Biochemist: The target is 5-carboxymethyl-2-hydroxymuconate isomerase, with this sequence: MPHFVIDCSENVIRLKSADDIMQEIYHTALATTLFVPTDIKVRIHPFSYYNNGNSSDDFIHVFAYILEGRNNDQKAGLSKAIVSKLNEILPEVPIISINIMDFEKASYVNKAMV

The starting minibinder has this sequence: SPYEGLTYAQLLERVGQIGWRLRQALEEGSPEAEALLRELRAAKPALNKSRDRIPRRFLQELIDEAEAAIAARQ

A model of the two together, with the target as the first chain:
């Protein structure tokens, strides 16, 4: 039940539309074959106000929340693929990063489970 | 070809779904893994038409992993 939450500077979605960025992330996550396609959720939050080491440099950061059970190689492959894709489509953005956080199975619940 | 006439988005959707099922079949030791692997191999020509290297790399990695796992069963 993966969630990909994209934080970025507002200028990023002027360089490439929010819909295009979200679709590229969706397709990259899909390509890993780690997730049921219909479970992949992507959303983007542009920031008007931010400070990056006392600069206004453009940035993208992806928080990837995934259910536990993948190994470190699978997670690293996902991380590298997403950053590589973002660098390919937005090469002018100097700050691109991702982290992956596991959801515990025991405490994760969705609507279908109740 | 079961992939003929698909848009790129539809191709990625189909390949992703089959690939996820193949990973499950490999973990379970299911005989379905060989049929799923054949379906994925058949996607390579269609996927190779794209300049997008990321899904091609993941597809090849999964094919290699599946071939090794299936060979190890014998």
């Amino acid at each position: 039940m993966p969630h990909f939450v994209i934080d970025c500077s507002e200028n990023v979605i002027r360089l490439k539309s929010a819909d295009d960025i979200m679709q590229e992330i969706y397709h990259t996550a899909l390509a890993t074959t780690l997730f049921v396609p219909t479970d992949i959720k992507v959303r983007i939050h542009p920031f008007s106000y931010y400070n990056n080491g006392n600069s206004s440099d453009d940035f993208i950061h992806v928080f990837a929340y995934i259910l536990e059970g993948r190994n470190n190689d699978q997670k690293a492959g996902l991380s590298k693929a997403i950053v590589s894709k973002l660098n390919e489509i937005l090469p002018e953005v100097p700050i691109i990063s991702i982290n992956i956080m596991d959801f515990e199975k025991a405490s994760y619940v969705n609507k279908a489970m109740v | 070809s079961p992939y003929e006439g698909l848009t790129y988005a539809q191709l990625l959707e189909r390949v992703g779904q089959i690939g996820w099922r193949l990973r499950q079949a490999l973990e379970e030791g299911s005989p379905e893994a060989e049929a799923l692997l054949r379906e994925l191999r058949a996607a390579k020509p269609a996927l190779n038409k794209s300049r997008d290297r990321i899904p091609r790399r993941f597809l090849q990695e999964l094919i290699d992993e599946a071939e090794a796992a299936i060979a190890a069963r014998q």

Every structure and binding outcome we discuss is computed, not measured.

What happens when the binder takes glycine 19 to histidine and phenylalanine 58 to tryptophan?

Structural biologist: Gly19, in binder helix 1, grazes target Thr33, while Phe58, in helix 3, rests against target Ala31, Thr32 and Ala81. The mutant scores far below the starting design. No reliable complex emerges; both replacements add bulk, so crowding is a possible cause.

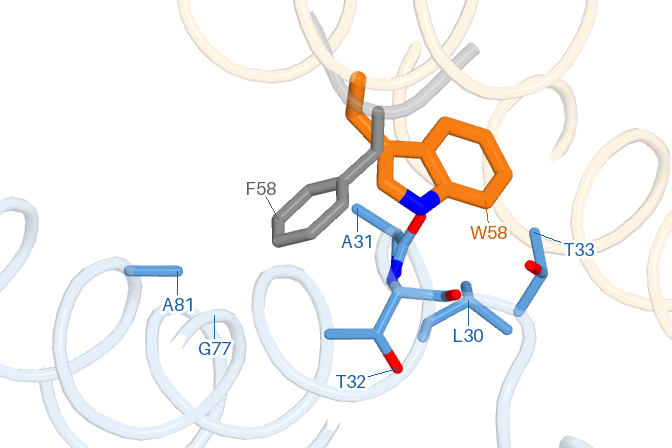
Phenylalanine 58 to tryptophan is overlaid on the starting pose near target Ala31, Thr32 and Ala81, with the old side chain gray, the new orange and target residues blue. Each close-up shows one of several predicted models, with close polar atoms joined by dashes; the text counts only contacts that most of the models share.

Biochemist: What about tryptophan 20 to histidine with phenylalanine 58 to leucine?

Structural biologist: Trp20, in helix 1, lies against the target's loop residues Phe35 and Val36, and Phe58 covers the alanine and threonine patch. Predicted affinity decreases. The binder's placement becomes uncertain, so contacts cannot tell us which replacement is responsible.

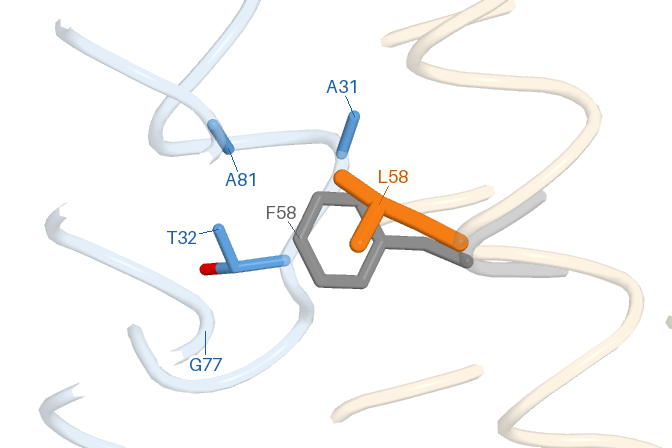
Phenylalanine 58 to leucine appears beside target Ala31, Thr32 and Ala81.

Biochemist: And tryptophan 20 to tyrosine, again with phenylalanine 58 to leucine?

Structural biologist: The same loop and patch are involved. This is a predicted gain, and both replacements enter the running best. Tyr20 keeps target Phe35 and Val36 and adds Leu34, while Leu58 retains target Ala31 and Thr32. Binder Asp52 also comes near the like-charged target Glu24. Only position 20 differs from the previous mutant, so the score prefers tyrosine to histidine, perhaps because its larger, less polar ring covers the hydrophobic loop better.

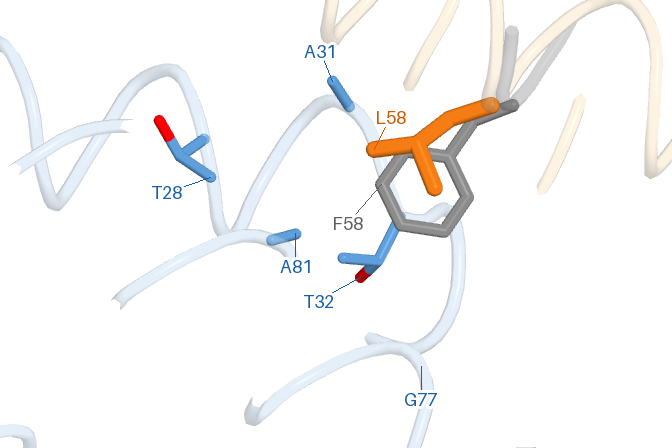
Phenylalanine 58 to leucine is shown with target Thr28, Ala31, Thr32 and Ala81.

Biochemist: How do leucine 12 to tyrosine and arginine 23 to lysine fare?

Structural biologist: Both sit in helix 1. Leu12 touches target His27. Arg23 hydrogen-bonds to the backbone of target Thr32 and Thr33 and to the Thr33 side chain, and leans on Leu34. The predicted loss is large, with no dependable pose. Lysine keeps the charge but may not reproduce arginine's spread of hydrogen bonds, and tyrosine may fit poorly.

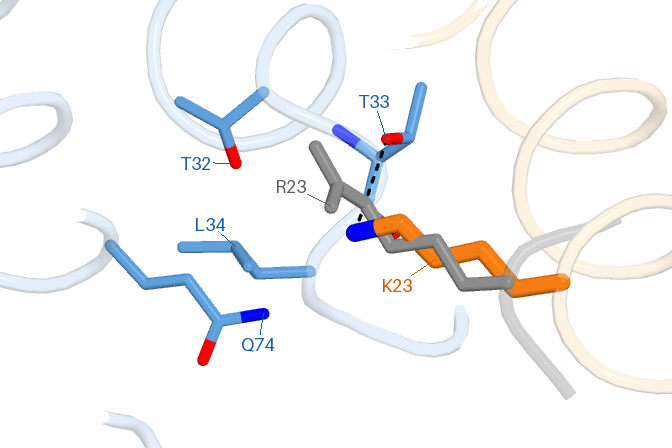
Arginine 23 to lysine is drawn with target Thr32, Thr33 and Leu34.

Biochemist: What of alanine 9 to isoleucine with leucine 58 to valine?

Structural biologist: Ala9, in helix 1, only brushes target His27; Leu58 meets target Ala31 and Thr32. Predicted affinity decreases sharply, and the binding mode is unresolved. Valine may be too short for the patch, and both new side chains are beta-branched, which helices tend to disfavor.

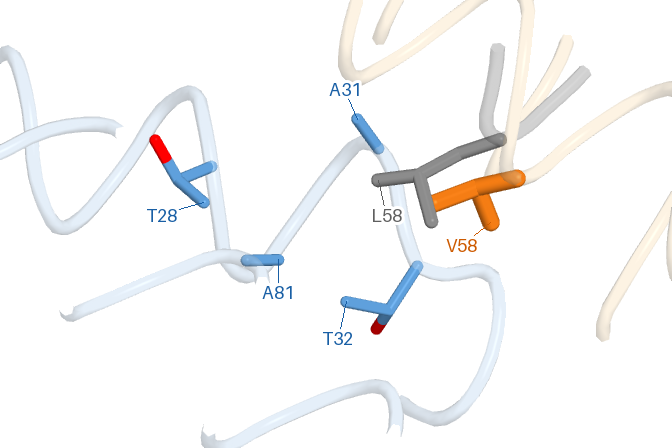
Leucine 58 to valine appears near target Ala31, Thr32 and Ala81.

Biochemist: And glutamate 13 to aspartate with arginine 23 to tyrosine?

Structural biologist: In the running best, Glu13 in helix 1 lies against target Leu30, and Arg23 bonds to target Thr32 and Thr33. The pair is predicted to diminish binding greatly. Without a trustworthy pose, I can only infer that tyrosine fails to supply arginine's hydrogen bonds or that aspartate lacks reach.

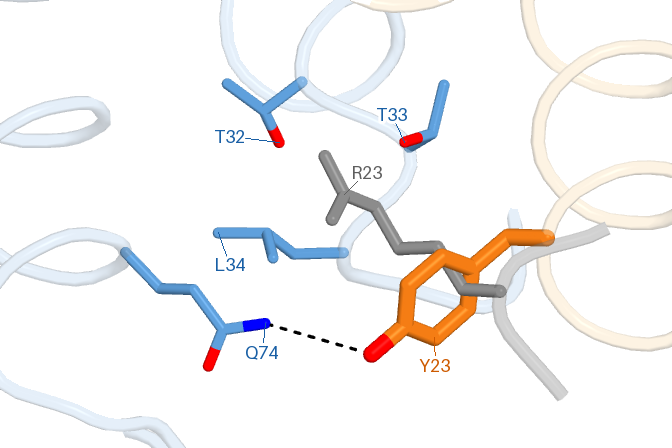
Arginine 23 to tyrosine is shown beside target Thr32, Thr33 and Leu34.

Biochemist: What comes of isoleucine 54 to valine and leucine 62 to lysine?

Structural biologist: From helix 3, Ile54 contacts target Ser84 and Lys85, and Leu62 contacts target Thr33. This mutant is far inferior by the score and has no settled placement. Trimming one hydrophobic side chain and putting a charge in place of another could weaken that helix's packing.

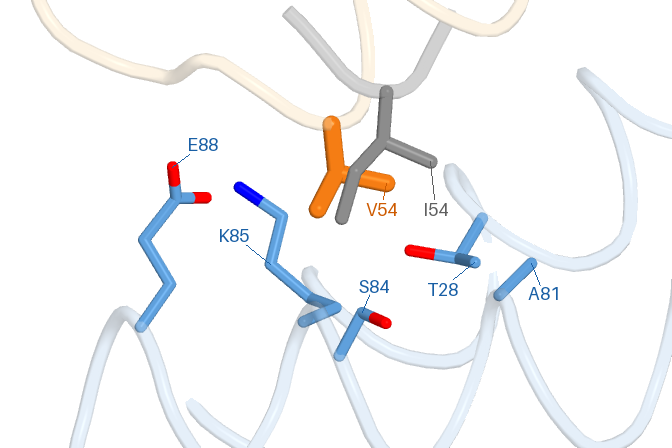
Isoleucine 54 to valine is drawn with target Ala81, Ser84 and Lys85.

Biochemist: How about arginine 53 to lysine with leucine 58 to asparagine?

Structural biologist: Arg53, in helix 3, has no consistent partner, whereas Leu58 sits on target Ala31 and Thr32. The result is a large predicted loss, with the complex poorly defined. I suspect the cost of burying a polar amide, though neither replacement is tested alone.

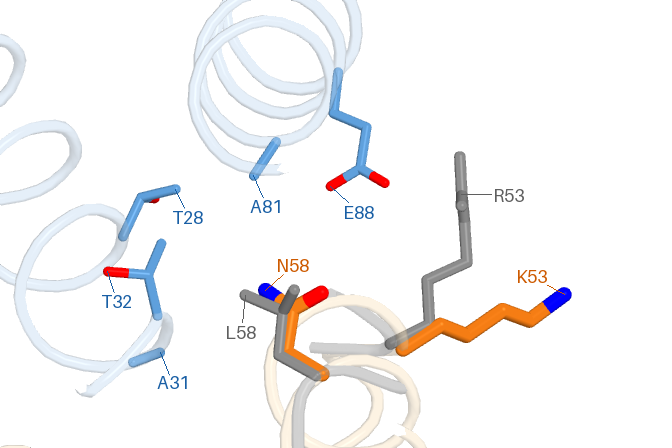
Leucine 58 to asparagine and arginine 53 to lysine are overlaid on the earlier pose near target Ala31, Thr32 and Glu88.

Biochemist: And glycine 16 to leucine with arginine 53 to threonine?

Structural biologist: Gly16, in helix 1, skims target Leu30, Thr33 and Pro37; Arg53 holds nothing steadily. The mutant scores far below the running best and finds no convincing pose. Glycine may permit a close approach that leaves no room for leucine.

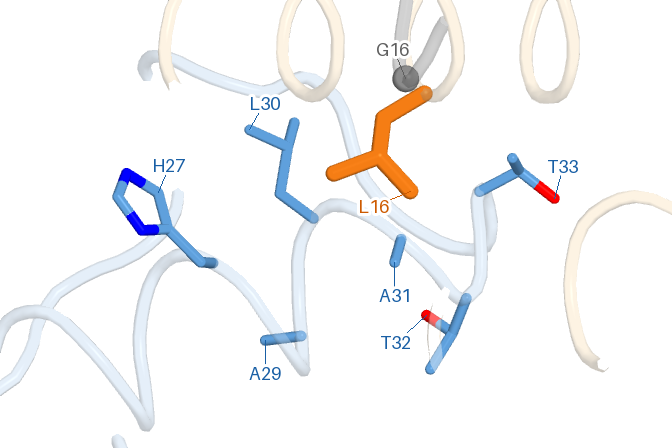
Glycine 16 to leucine is superimposed on the earlier pose beside target Leu30 and Thr33.

Biochemist: What do arginine 23 to glutamine and leucine 58 to alanine do?

Structural biologist: Arg23 bonds to target Thr32 and Thr33, next to where Leu58 meets target Ala31. Predicted affinity decreases steeply. The new contacts are unclear, but shortening both side chains plausibly sacrifices hydrogen bonding and packing together.

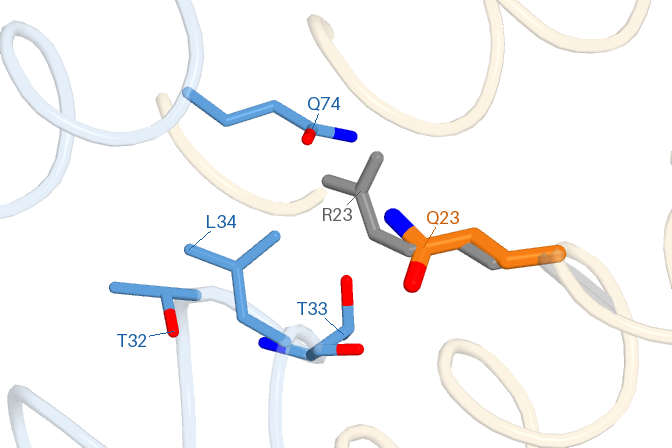
Arginine 23 to glutamine is overlaid on the earlier pose near target Thr32, Thr33 and Leu34.

Biochemist: What about glutamine 17 to tyrosine with tyrosine 20 to tryptophan?

Structural biologist: Gln17, in helix 1, touches target Pro37, and Tyr20 spans target Leu34, Phe35 and Val36. This scores below the running best. Tyr17 still meets the proline, but Trp20 misses target Leu34, as it does in the starting design. That may explain the loss, although Tyr17 could contribute.

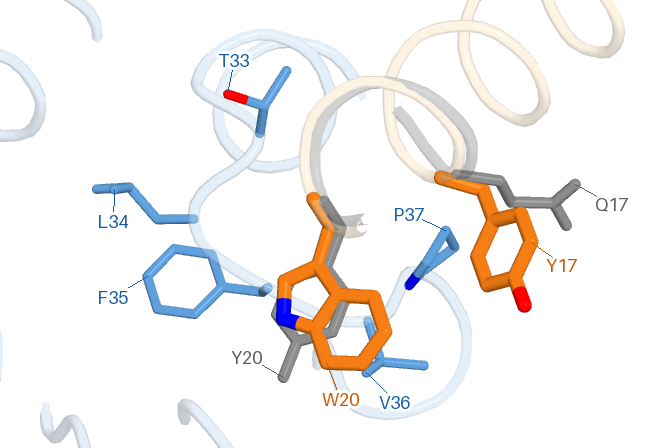
Tyrosine 20 to tryptophan and glutamine 17 to tyrosine appear along target Thr33 through Pro37.

Biochemist: How do leucine 12 to glutamate and glycine 19 to serine compare?

Structural biologist: Leu12 leans on target His27, and Gly19 lightly touches target Thr33. The pair is predicted to diminish binding severely, leaving no clear complex. A charge may be unwelcome where leucine packs, or even serine may crowd the space beside the threonine.

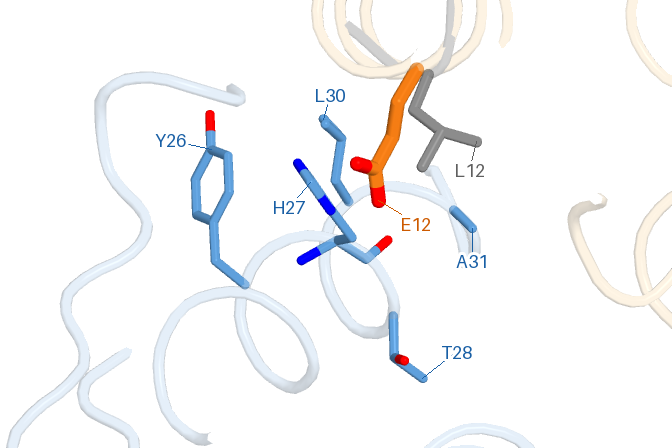
Leucine 12 to glutamate is laid onto the earlier pose near target Tyr26, His27 and Leu30.

Biochemist: And glutamine 17 to asparagine with arginine 53 to histidine?

Structural biologist: Gln17 rests on target Pro37, and Arg53 lacks a regular contact. Predicted affinity is essentially unchanged, so the running best stays. Asn17 keeps the proline contact and His53 just grazes target Glu88, suggesting some tolerance at both positions.

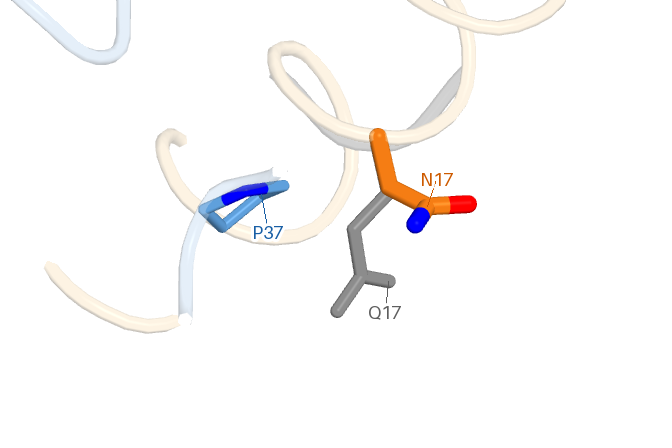
Glutamine 17 to asparagine is shown beside target Pro37.

Biochemist: What follows from leucine 12 to valine and arginine 14 to alanine?

Structural biologist: Leu12 contacts target His27, while Arg14, also in helix 1, has no lasting target contact. The mutant is far inferior by the score. Val12 touches target Leu30 instead, and binder Arg23 loses its hydrogen bond to the backbone of target Thr33. That distant change suggests the helix sits differently, though either replacement could be responsible.

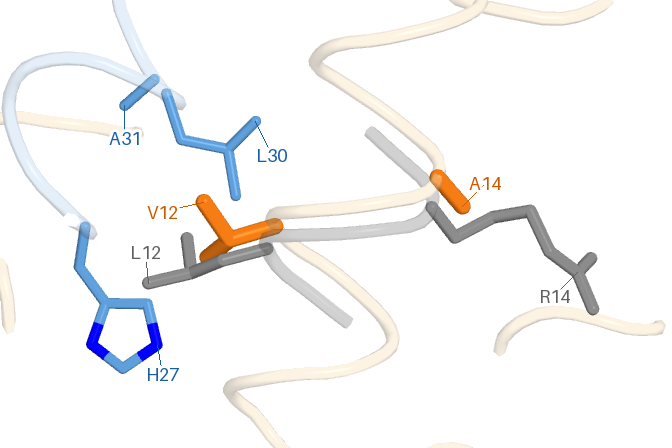
Leucine 12 to valine and arginine 14 to alanine are drawn with target His27, Leu30 and Ala31.

Biochemist: What about leucine 12 to aspartate with glutamate 13 to valine?

Structural biologist: These neighbors lie against target His27 and Leu30, respectively. It is a large predicted loss, with no reliable contacts to inspect. Aspartate probably cannot supply leucine's nonpolar packing, and valine may strain the helix.

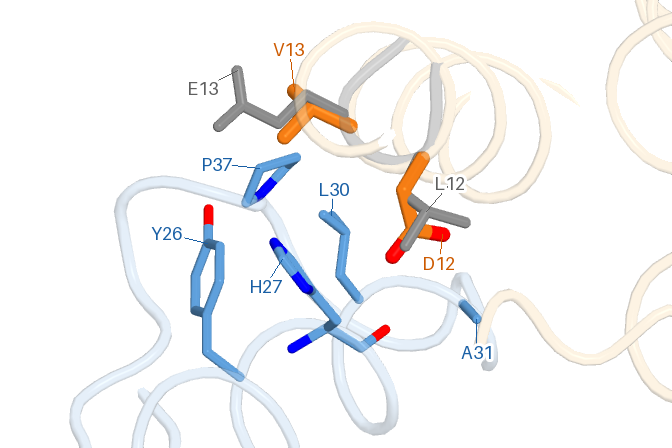
Glutamate 13 to valine and leucine 12 to aspartate are overlaid on the earlier pose near target His27, Leu30 and Pro37.

Biochemist: And tyrosine 20 to histidine with arginine 23 to histidine?

Structural biologist: Together, Tyr20 and Arg23 hold the target from Thr32 through Val36. Predicted affinity decreases greatly, and the placement is uncertain. Histidine may be too small to cover the loop from position 20 and too short to make the hydrogen bonds from 23.

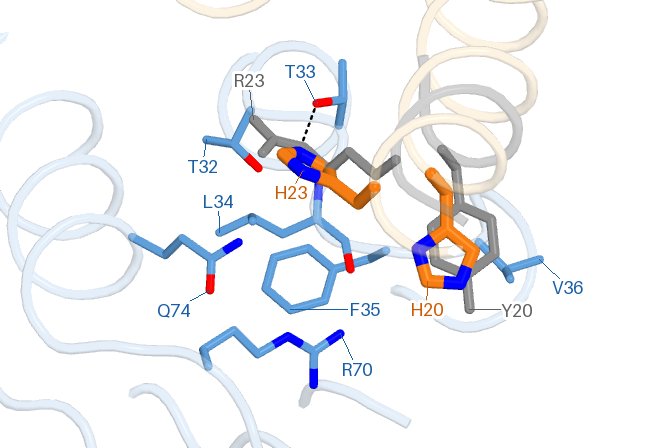
Tyrosine 20 to histidine and arginine 23 to histidine appear along target Thr32 through Val36.

Biochemist: How do glutamate 13 to phenylalanine and leucine 62 to alanine fare?

Structural biologist: Glu13 meets target Leu30, and Leu62 meets target Thr33. The pair is predicted to boost binding greatly, and both join the running best. Phe13 settles against target Pro37 and Thr38, while Ala62 only brushes target Thr33. Aromatic rings pack well on proline, so phenylalanine is the likelier cause, but alanine might also relieve crowding.

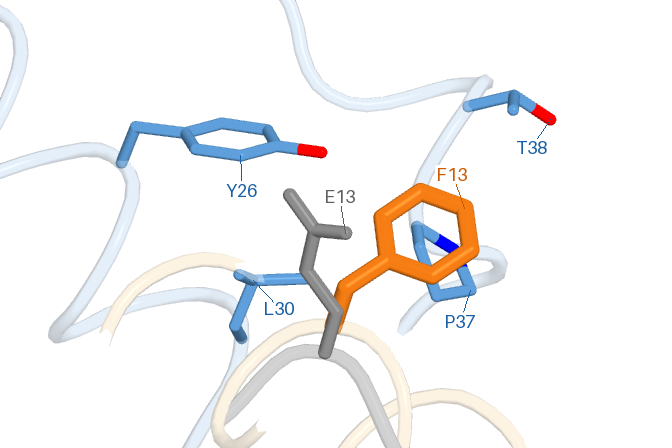
Glutamate 13 to phenylalanine is shown with target Tyr26, Leu30, Pro37 and Thr38.

Biochemist: Which design is best overall?

Structural biologist: That one, carrying Phe13, Tyr20, Leu58 and Ala62. It scores far above the start and has a confidently predicted interface. Its sequence is: SPYEGLTYAQLLFRVGQIGYRLRQALEEGSPEAEALLRELRAAKPALNKSRDRIPRRLLQEAIDEAEAAIAARQ

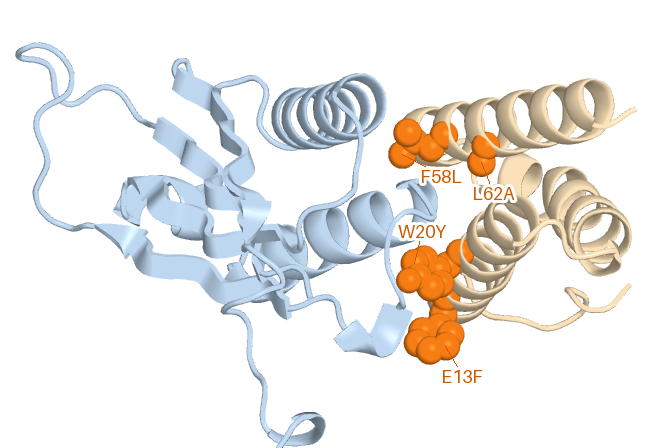
The whole final complex shows the target in pale blue and the binder in pale orange, with side chains that differ from the start as orange spheres.

Biochemist: So what does this target want from a binder?

Structural biologist: The predictions favor a helix laid along target Thr32 through Thr38, with phenylalanine at 13 against Pro37 and Thr38, tyrosine at 20 across Leu34, Phe35 and Val36, and arginine at 23 hydrogen-bonding to Thr32 and Thr33. They also favor leucine at 12 against target His27 and Leu30. From helix 3, they prefer medium-sized nonpolar side chains: Leu58 on target Ala31, Thr32 and Ala81, and Ile54 on target Ala81, Ser84 and Lys85. Binder Asp52 forms a salt bridge with that lysine, but its value is untested.

Because the replacements come in pairs, single-position lessons are tentative. Still, the predictions argue against replacing binder Leu12 or Arg23, adding bulk at Gly16 or Gly19, putting histidine at 20 or lysine at 62, and making 58 small, polar or as large as tryptophan.